# Nanobody variants against a Nocardia polyketide cyclase family protein

The target was the Nocardia protein annotated as polyketide cyclase / dehydrase and lipid transport.

Target sequence: MALARSSASCAVNATREKVWALISRPDQLKAWVPNHDFWIGEVPATFALGVTVRAQTTIASIIHELDLTVTECLPFERLELSGIGLTGNHFTYSISLAEARNSPTVVTLETCYTGAARNGTDYSKIMPIVADEMNRSAKLLAAQFPAGGHRDHRPPATLTPAPRVLPEDDDQVGRTIMSTTTTVHSRL

Starting nanobody, numbered sequentially along the chain: EVQLVESGGGLVQPGRSLTLSCAASGFTVSRYLLGWYRQAPGKQRELVAAIHGGSTYYADSVKGRFTISRDNAKNSIYLQMNSLRPEDTALYYCAAFLREGNPGWYWGQGTQVTVSS

Modelled complex:
């Protein structure tokens, strides 16, 4: 069974509660997820465990219609959406919020592809594109919470582990793809 | 082979209670999202309640009246339905969203609940 994983992190100048108020709303997704085109049909005001929403999404210049099920929802901590890709593989998109002792909040975006790799899907070609999209999402999310109205380009938080989020030089981030495979949780 | 088998449906008077059961085989209920969905005639299937790990969800129309629970030893989930109303009349499905093997939604055959005076 094939397993591919990517993650991106950023420091966001807001509390977990403020970040959650944004990320938990389907109608706000387009503001910080560039490959989300629009929702098909009705969506709830906030994501909730077990709810399925349908989206048009563009990945690698290919338009997809995807059903996304909220498979984990822990307010102020973690949101996970799960879907089935075109080749029948399972994927997840998750957002985790970690409390630093104060603002900023460290946000970790993570995607994981599991299941049988039908049709010989070449994750080595797809994952760099996915990583670039995730890095752009992290930058856009951080941009929703400017540093007290000062400047758009702020240094990483000095007292939290610095995520590799470089808004001005995002081309420098592009080769850092999390490829670590975690099989313990997905196998019994 | 993955199976979900619902039971416990029936005809009841308004204000009464029913407990639905869903026995799962081929996977471990504690590892995945499971839920109860219902479909009334002429309507779309709707989520009633869901459970995953320590988290639960209830649709607004049933909150306070219905309770989802999980028994890991019996590999089953349940829906306790109290204060039943005629609008709860529907075919109730147990469903699970699996991540391994052949991932995706798996559905039971459904159990009918009819609430009428």
């Amino acid at each position: 069974m094939a397993l591919a994983r990517s993650s991106a992190s950023c420091a966001v100048n807001a509390t977990r509660e403020k970040v959650w108020a944004l990320i938990s709303r389907p109608d706000q997704l387009k503001a910080w997820v560039p490959n989300h085109d629009f929702w098909i049909g009705e969506v709830p005001a906030t994501f909730a465990l077990g709810v399925t929403v349908r989206a048009q999404t563009t990945i690698a210049s290919i338009i997809h219609e995807l059903d996304l099920t909220v498979t984990e929802c822990l307010p102020f901590e973690r949101l996970e959406l799960s879907g089935i890709g075109l080749t029948g593989n399972h994927f997840t998109y998750s957002i985790s919020l970690a409390e630093a002792r104060n603002s900023p909040t460290v946000v970790t975006l993570e995607t994981c592809y599991t299941g049988a790799a039908r049709n010989g899907t070449d994750y080595s070609k797809i994952m760099p594109i996915v990583a670039d999209e995730m890095n752009r999402s992290a930058k856009l999310l951080a941009a929703q919470f400017p540093a007290g109205g000062h400047r758009d380009h702020r240094p990483p938080a000095t007292l939290t582990p610095a995520p590799r989020v470089l808004p001005e030089d995002d081309d420098q981030v592009g080769r850092t793809i999390m490829s670590t495979t975690t099989t313990v949780h997905s196998r019994l | 082979e993955v199976q979900l088998v619902e039971s416990g449906g029936g005809l009841v008077q308004p204000g009464r209670s029913l407990t639905l059961s869903c026995a799962a085989s081929g996977f471990t209920v504690s590892r995945y999202l499971l839920g109860w969905y219902r479909q009334a005639p002429g309507k779309q299937r709707e989520l009633v309640a869901a459970i995953h790990g320590g988290s639960t969800y209830y649709a607004d129309s049933v909150k306070g009246r219905f309770t989802i629970s999980r028994d890991n030893a019996k590999n089953s989930i349940y829906l306790q339905m109290n204060s039943l109303r005629p609008e709860d009349t529907a075919l109730y499905y147990c469903a699970a969203f699996l991540r391994e093997g052949n991932p995706g939604w798996y559905w039971g055959q459904g159990t009918q609940v009819t609430v009428s005076s």

Every structure and binding effect described here was computed, and none was measured.

## 1. Aspartate at 100

Aspartate in place of Glu100, in the binder's CDR3, was expected to make little difference, so the starting design was kept. Glu100 only grazed the target's Met1, and the shorter Asp100 had no lasting contact. Binder Arg99 gained a backbone hydrogen bond to target Thr114, without evident benefit.

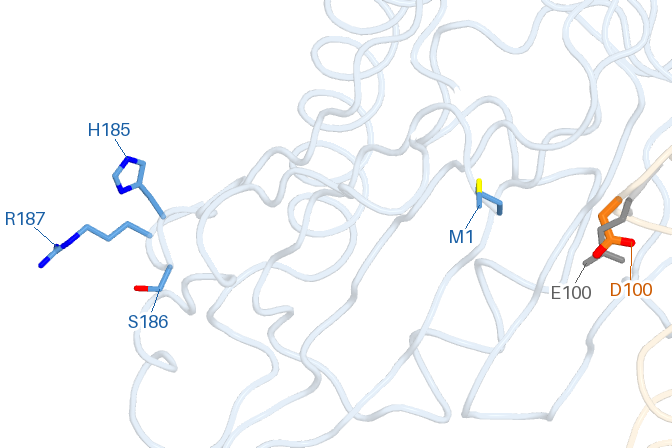
Aspartate (orange) in place of binder Glu100 (gray), with target Met1, His185, Ser186 and Arg187 in blue. These views use one predicted model apiece and draw its polar contacts as dashes; a bond that most other predictions lack is treated as absent in the text.

## 2. Phenylalanine at 33, isoleucine at 101

Phenylalanine in place of Leu33 in CDR1, with isoleucine in place of Gly101 in CDR3, was expected to hurt badly. Leu33 had nestled against target Leu49, Gly50 and Thr71, while Gly101 just brushed target Ala116. The variant could not be placed reliably on the target. A ring may have crowded the leucine's site, or the loop may have needed something other than a branched side chain.

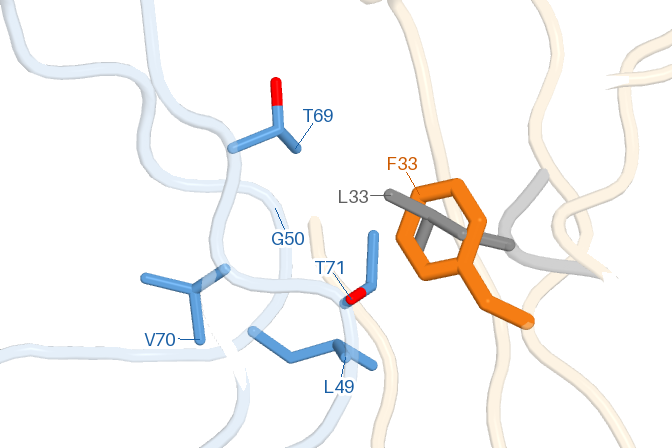
Phenylalanine in place of binder Leu33, with target Leu49, Gly50 and Thr71.

## 3. Tyrosine at 50, asparagine at 99

This variant put tyrosine in place of Ala50 in CDR2 and asparagine in place of Arg99 in CDR3, and it was expected to hurt severely. The small Ala50 had rested on target Leu49. Arg99 had formed a salt bridge with target Glu80 and leaned on His90. No dependable binding geometry emerged, and either added bulk or lost charge could have been responsible.

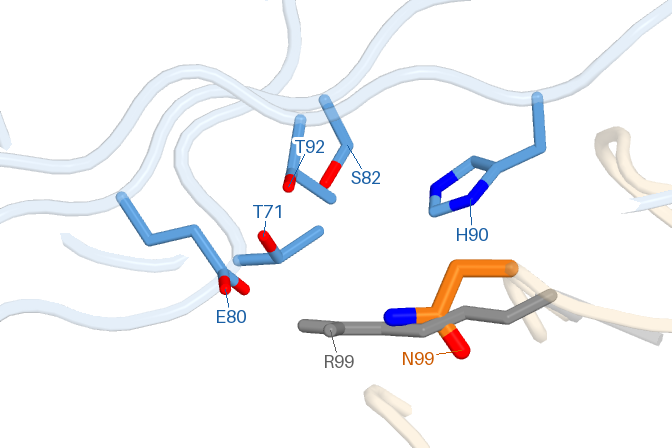
Asparagine in place of binder Arg99, overlaid on the earlier pose with target Glu80 and His90.

## 4. Tryptophan at 50, histidine at 99

Tryptophan in place of Ala50 and histidine in place of Arg99 were together expected to hurt the binder greatly. Its position on the target was uncertain. Tryptophan plausibly needed too much room beside target Leu49, and histidine, short and mostly neutral, was probably a poor partner for target Glu80.

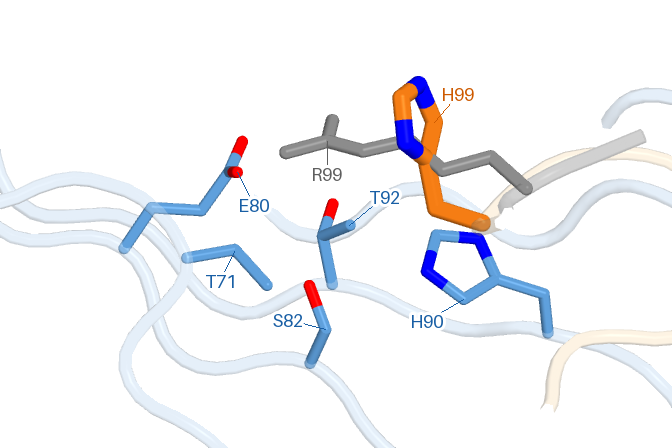
Histidine in place of binder Arg99, overlaid on the earlier pose with target Glu80 and His90.

## 5. Lysine at 99

Lysine in place of the binder's Arg99 was expected to help, and this variant became the best design so far. Lys99 preserved the salt bridge to target Glu80 and the contact with His90, and it also reached Thr71. Nearby, binder His52 picked up target Glu72, and binder Phe97 picked up target Ile84. A slimmer side chain with the same charge may have let its neighbors settle closer to the target's strands.

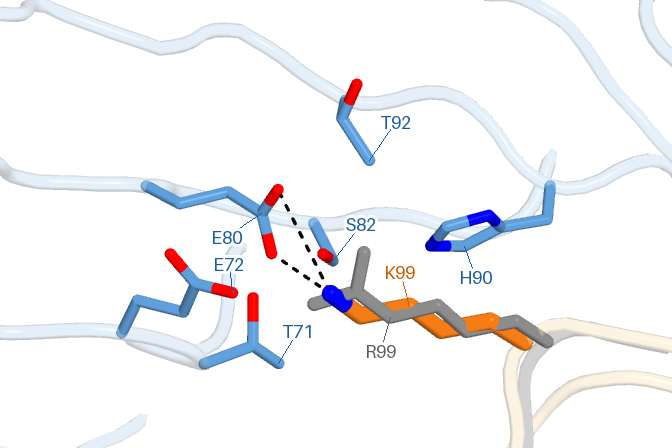
Lysine in place of binder Arg99, with target Thr71, Glu80 and His90.

## 6. Tyrosine at 104

In CDR3, tyrosine in place of Gly104 was expected to hurt badly compared with the Lys99 design. The glycine had made only glancing contact with target Ile84, yet the variant gave no trustworthy complex. The position may have lacked room for a ring, or needed backbone angles that glycine adopts most easily.

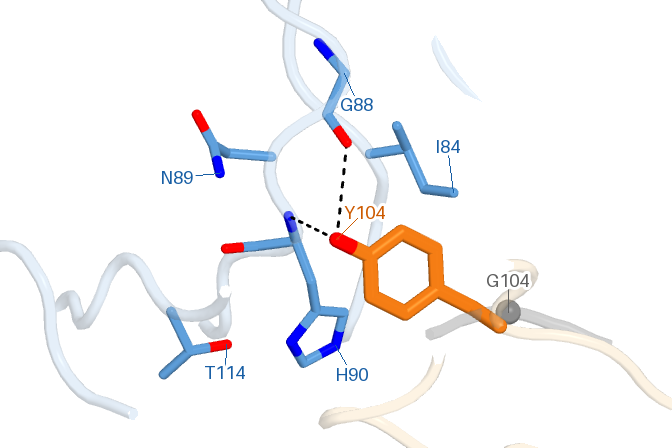
Tyrosine in place of binder Gly104, with target Ile84, Asn89 and His90.

## 7. Arginine at 52, proline at 101

Arginine in place of His52 in CDR2, paired with proline in place of Gly101 in CDR3, was expected to help, and both mutations were carried forward. Like histidine, Arg52 lay against target Leu49 and hydrogen-bonded to the backbone of Thr71. It traded contact with target Glu72 for a salt bridge to Glu80, while binder Ser55 lost a hydrogen bond to the backbone of target Cys73.

Neither residue at binder position 101 touched the target steadily. The gain could have come from the new charge pair or from proline stiffening the loop.

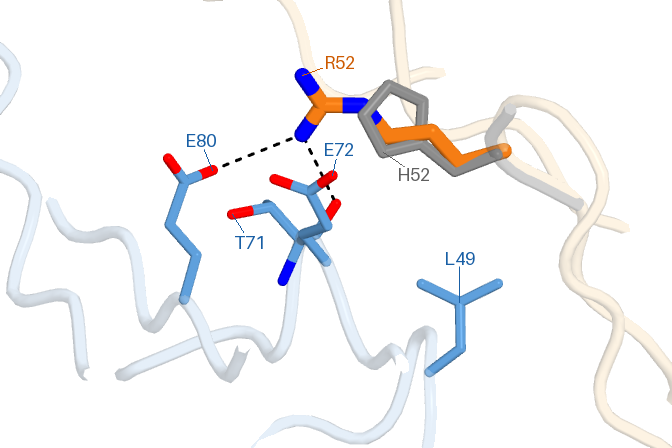
Arginine in place of binder His52, with target Leu49, Thr71, Glu72 and Glu80.

## 8. Arginine at 55, glycine at 57

Two CDR2 mutations, arginine in place of Ser55 and glycine in place of Tyr57, were expected to hurt. Arg55 settled on target Leu74, which serine had only skimmed, and binder Phe97 gained target Gly83. However, Tyr57 had covered target Ala48, Leu49 and Val51, whereas glycine scarcely reached Leu49. Binder Lys99 also lost its salt bridge to target Glu80. The losses apparently outweighed the gains.

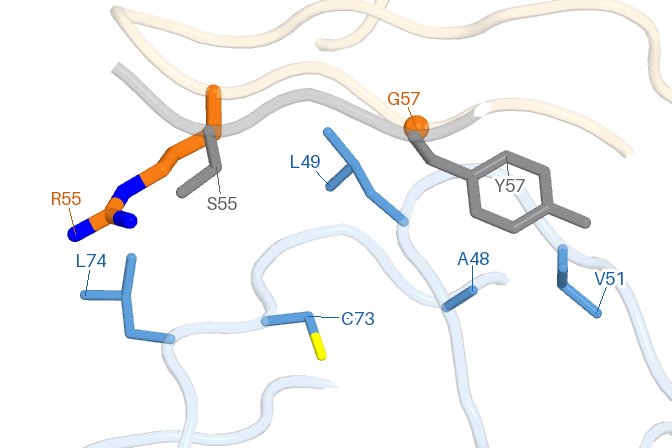
Arginine in place of binder Ser55 and glycine in place of Tyr57, with target Ala48, Leu49, Val51 and Leu74.

## 9. Asparagine at 50, tryptophan at 56

Putting asparagine in place of Ala50 and tryptophan in place of Thr56, both in CDR2, was expected to hurt severely. Ala50 had sat against target Leu49, with Thr56 at the fringe of that contact, and the new arrangement could not be established. Every larger residue tried at 50 fared poorly, suggesting a tight space, although each came with a second mutation.

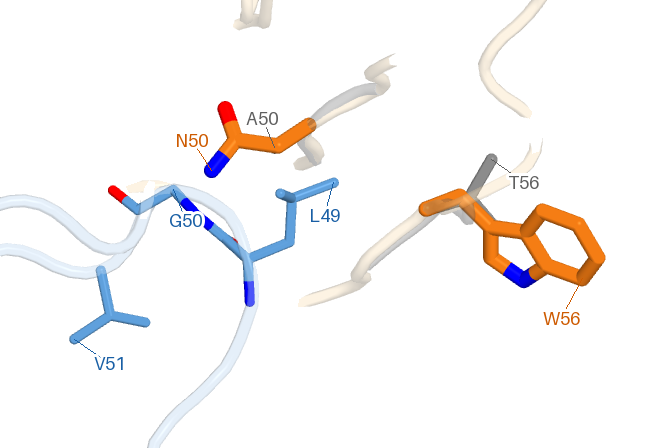
Asparagine in place of binder Ala50 and tryptophan in place of Thr56, overlaid on the earlier pose with target Leu49, Gly50 and Val51.

## 10. Valine at 33, asparagine at 97

Valine in place of Leu33 in CDR1, plus asparagine in place of Phe97 in CDR3, was expected to hurt a great deal. Leu33 had spanned target Leu49, Gly50 and Thr71, and Phe97 had lain across target Thr69, Thr71, Ser82 and His90. No reliable complex was predicted. Shrinking both side chains probably removed much of the central hydrophobic packing.

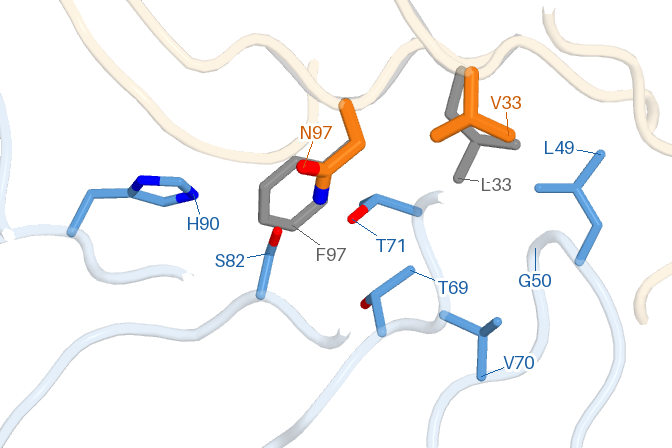
Valine in place of binder Leu33 and asparagine in place of Phe97, with target Leu49, Thr69, Thr71 and His90.

## 11. Histidine at 97

On its own, histidine in place of the binder's Phe97 was expected to hurt. His97 still met target Thr71 and His90 and added a hydrogen bond to His90, but it let go of Thr69 and Ser82. Binder Lys99 shifted from target His90 to Thr92, and binder Glu100 hydrogen-bonded to the backbone of target Met1. The new polar contacts seemingly could not replace the coverage of a nonpolar ring.

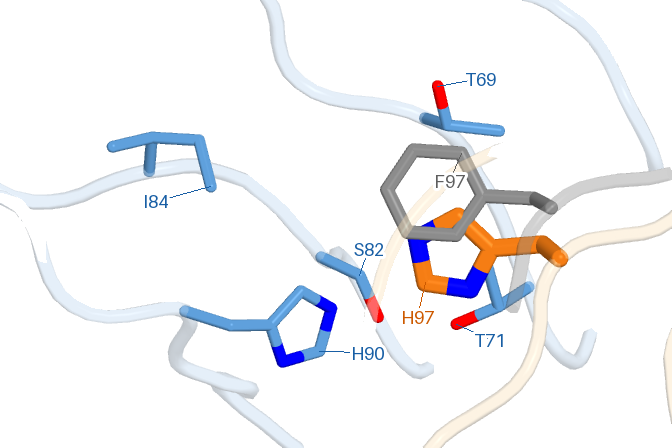
Histidine in place of binder Phe97, with target Thr69, Thr71, Ser82 and His90.

## 12. Histidine at 52, asparagine at 57

Histidine in place of Arg52 and asparagine in place of Tyr57, both in CDR2, were expected to help, giving a new best design so far. The restored His52 gave up the salt bridge to target Glu80, regained Glu72, and kept the contacts with Leu49 and the Thr71 backbone. Asn57 no longer reached target Val51, but it stayed against Ala48 and Leu49 and added a hydrogen bond to the Leu49 backbone.

An amide suits an exposed loop backbone, which may explain the gain, though neither mutation was tested alone.

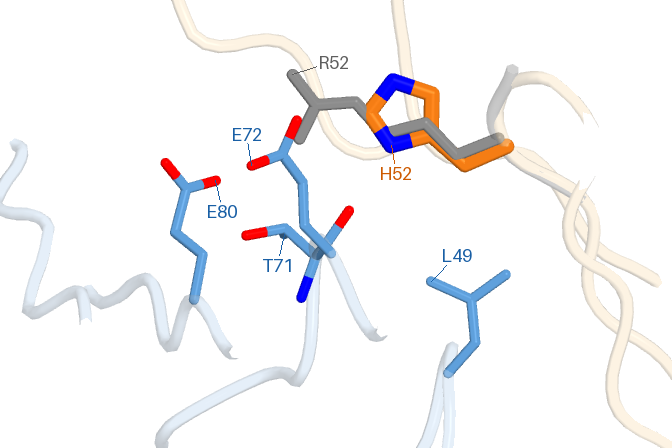
Histidine in place of binder Arg52, with target Leu49, Thr71, Glu72 and Glu80.

## 13. Lysine at 57, methionine at 97

Lysine in place of Asn57, combined with methionine in place of Phe97, was expected to hurt the binder badly. The pair removed the amide bonded to target Leu49 and the flat ring that now covered target Thr69, Thr71, Ser82, Ile84 and His90. Flexible chains may have been poor substitutes, but the complex was too uncertain to show where they went.

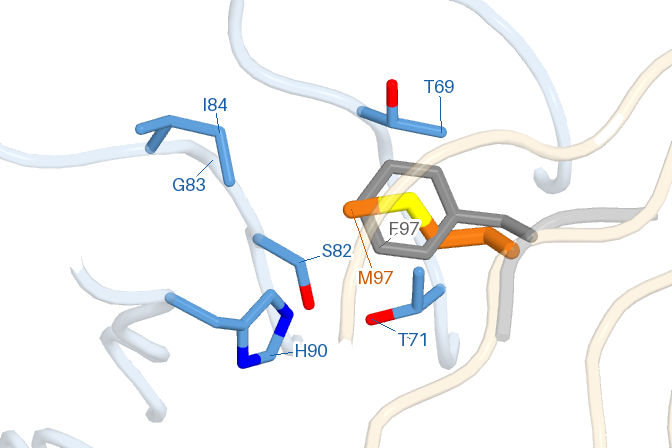
Methionine in place of binder Phe97, with target Thr69, Thr71, Ile84 and His90.

## 14. Lysine at 97, tyrosine at 99

Here CDR3 received lysine in place of Phe97 and tyrosine in place of Lys99, a combination expected to hurt severely. The binder had no well-defined placement. Charge had presumably landed where the ring used to cover the target's strands, while tyrosine could not supply the salt bridge to target Glu80.

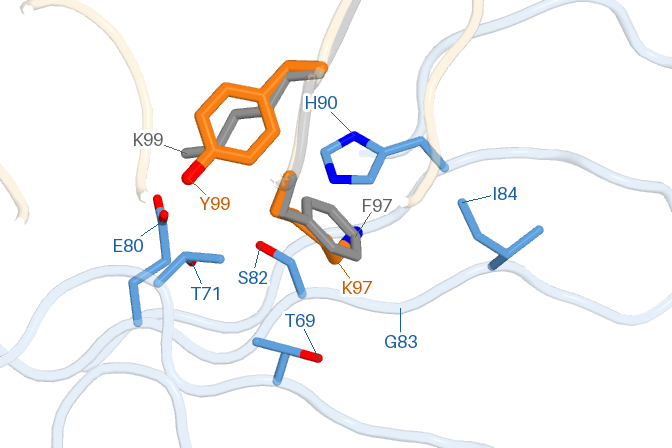
Lysine in place of binder Phe97 and tyrosine in place of Lys99, overlaid on the earlier pose with target Thr71, Glu80 and His90.

## 15. Valine at 57

Valine in place of the binder's Asn57 was expected to hurt greatly. Val57 still touched target Leu49 but lost both the backbone hydrogen bond and the contact with Ala48. Binder Leu47 parted from target Val51, and binder His52 from target Glu72, although binder Trp105 gained a hydrogen bond to target Thr69.

Tyrosine had served at 57 without the backbone bond, so that loss was probably not the whole cause. Both tyrosine and asparagine reached target Ala48, suggesting that coverage of this loop mattered too.

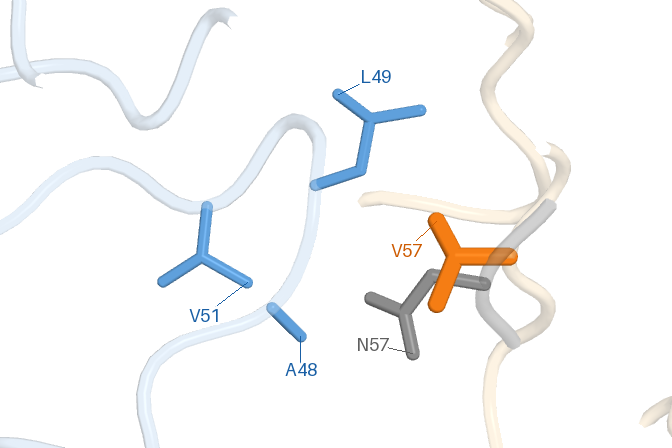
Valine in place of binder Asn57, with target Ala48, Leu49 and Val51.

## 16. Glutamine at 33, serine at 56

Glutamine in place of Leu33 in CDR1, alongside serine in place of Thr56 in CDR2, was expected to hurt badly. The new contacts could not be read with confidence. Leu33 had pressed against target Leu49, Gly50 and Thr71, while Thr56 hardly met Leu49. That made polarity at 33 the likelier cause, without proving it.

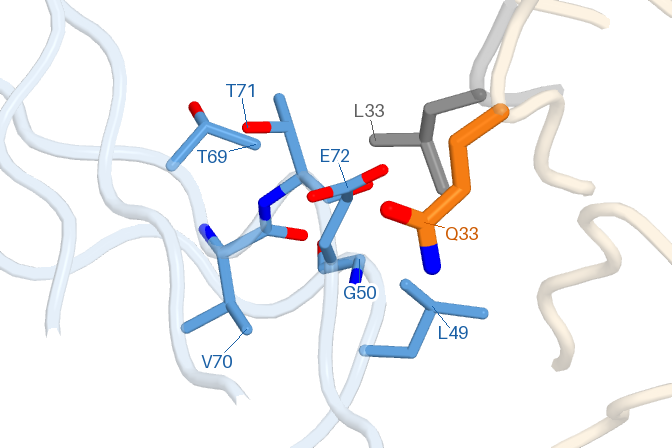
Glutamine in place of binder Leu33, overlaid on the earlier pose with target Leu49, Gly50 and Thr71.

## 17. Tyrosine at 105

Near the end of CDR3, tyrosine in place of Trp105 was expected to hurt. Tryptophan had rested on target Thr69, whereas tyrosine hydrogen-bonded to target Thr52 instead. As at binder position 97, packing over a threonine seemed worth more than a new polar contact.

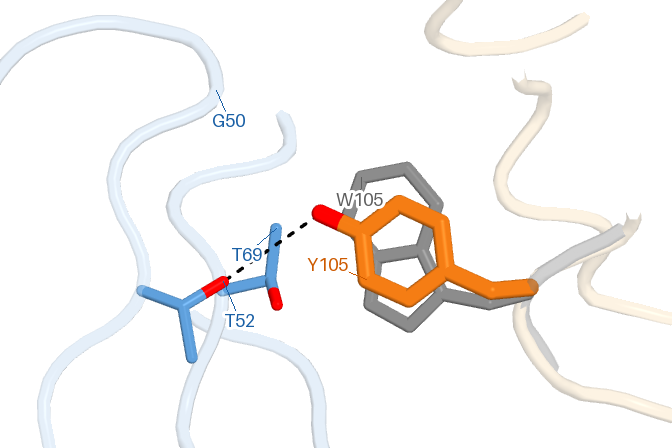
Tyrosine in place of binder Trp105, with target Gly50, Thr52 and Thr69.

## 18. Asparagine at 103, lysine at 104

Asparagine in place of Pro103 and lysine in place of Gly104, neighbors in CDR3, were expected to hurt severely. Pro103 had leaned on target His90, and Gly104 had brushed target Ile84. The variant lacked a credible bound arrangement, perhaps because the proline and glycine had set the loop's shape.

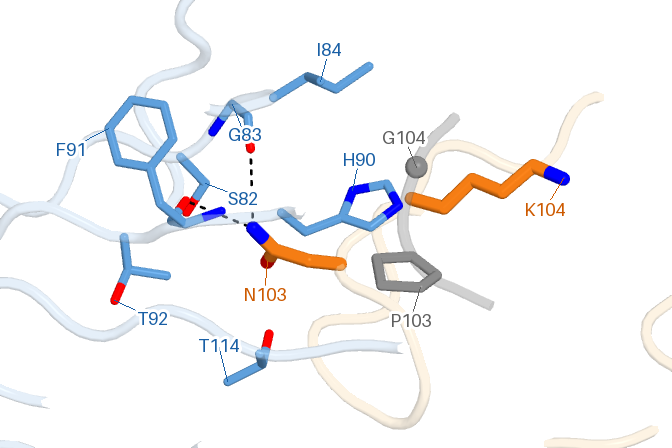
Asparagine in place of binder Pro103 and lysine in place of Gly104, with target Ile84 and His90.

## What the target wants from a binder

The best design overall was variant 12: EVQLVESGGGLVQPGRSLTLSCAASGFTVSRYLLGWYRQAPGKQRELVAAIHGGSTNYADSVKGRFTISRDNAKNSIYLQMNSLRPEDTALYYCAAFLKEPNPGWYWGQGTQVTVSS

It carried asparagine in place of Tyr57, lysine in place of Arg99 and proline in place of Gly101. It was predicted to be far better than the starting design, and its interface was modelled with confidence.

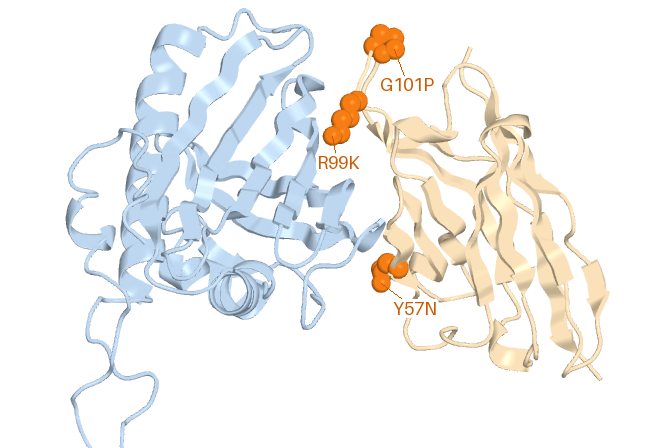
The final complex, with the target pale blue, the binder pale orange and the side chains that differ from the start as orange spheres.

Around the target's Ala48 to Val51 stretch, the predictions favored a binder with hydrophobic Leu33, small Ala50 and an Asn57 amide bonded to the target backbone. The framework contributed as well, with Tyr37 hydrogen-bonding to the backbone of target Gly50 and Leu47 lying against target Gly50 and Val51, though neither was varied.

Across the target's strands, they favored broad aromatic packing from binder Phe97 and Trp105, and a positive charge at binder position 99 facing target Glu80, with lysine ahead of arginine. Binder position 52 suited a side chain able to hydrogen-bond to the backbone of target Thr71, as both histidine and arginine did. Keeping binder Pro103 and Gly104 beside target His90 and Ile84 was also favored.

Single mutations in the binder argued against valine at 57, histidine at 97, and tyrosine at 104 or 105. Paired mutations argued, less directly, against replacing Leu33, enlarging Ala50 or removing the charge at 99.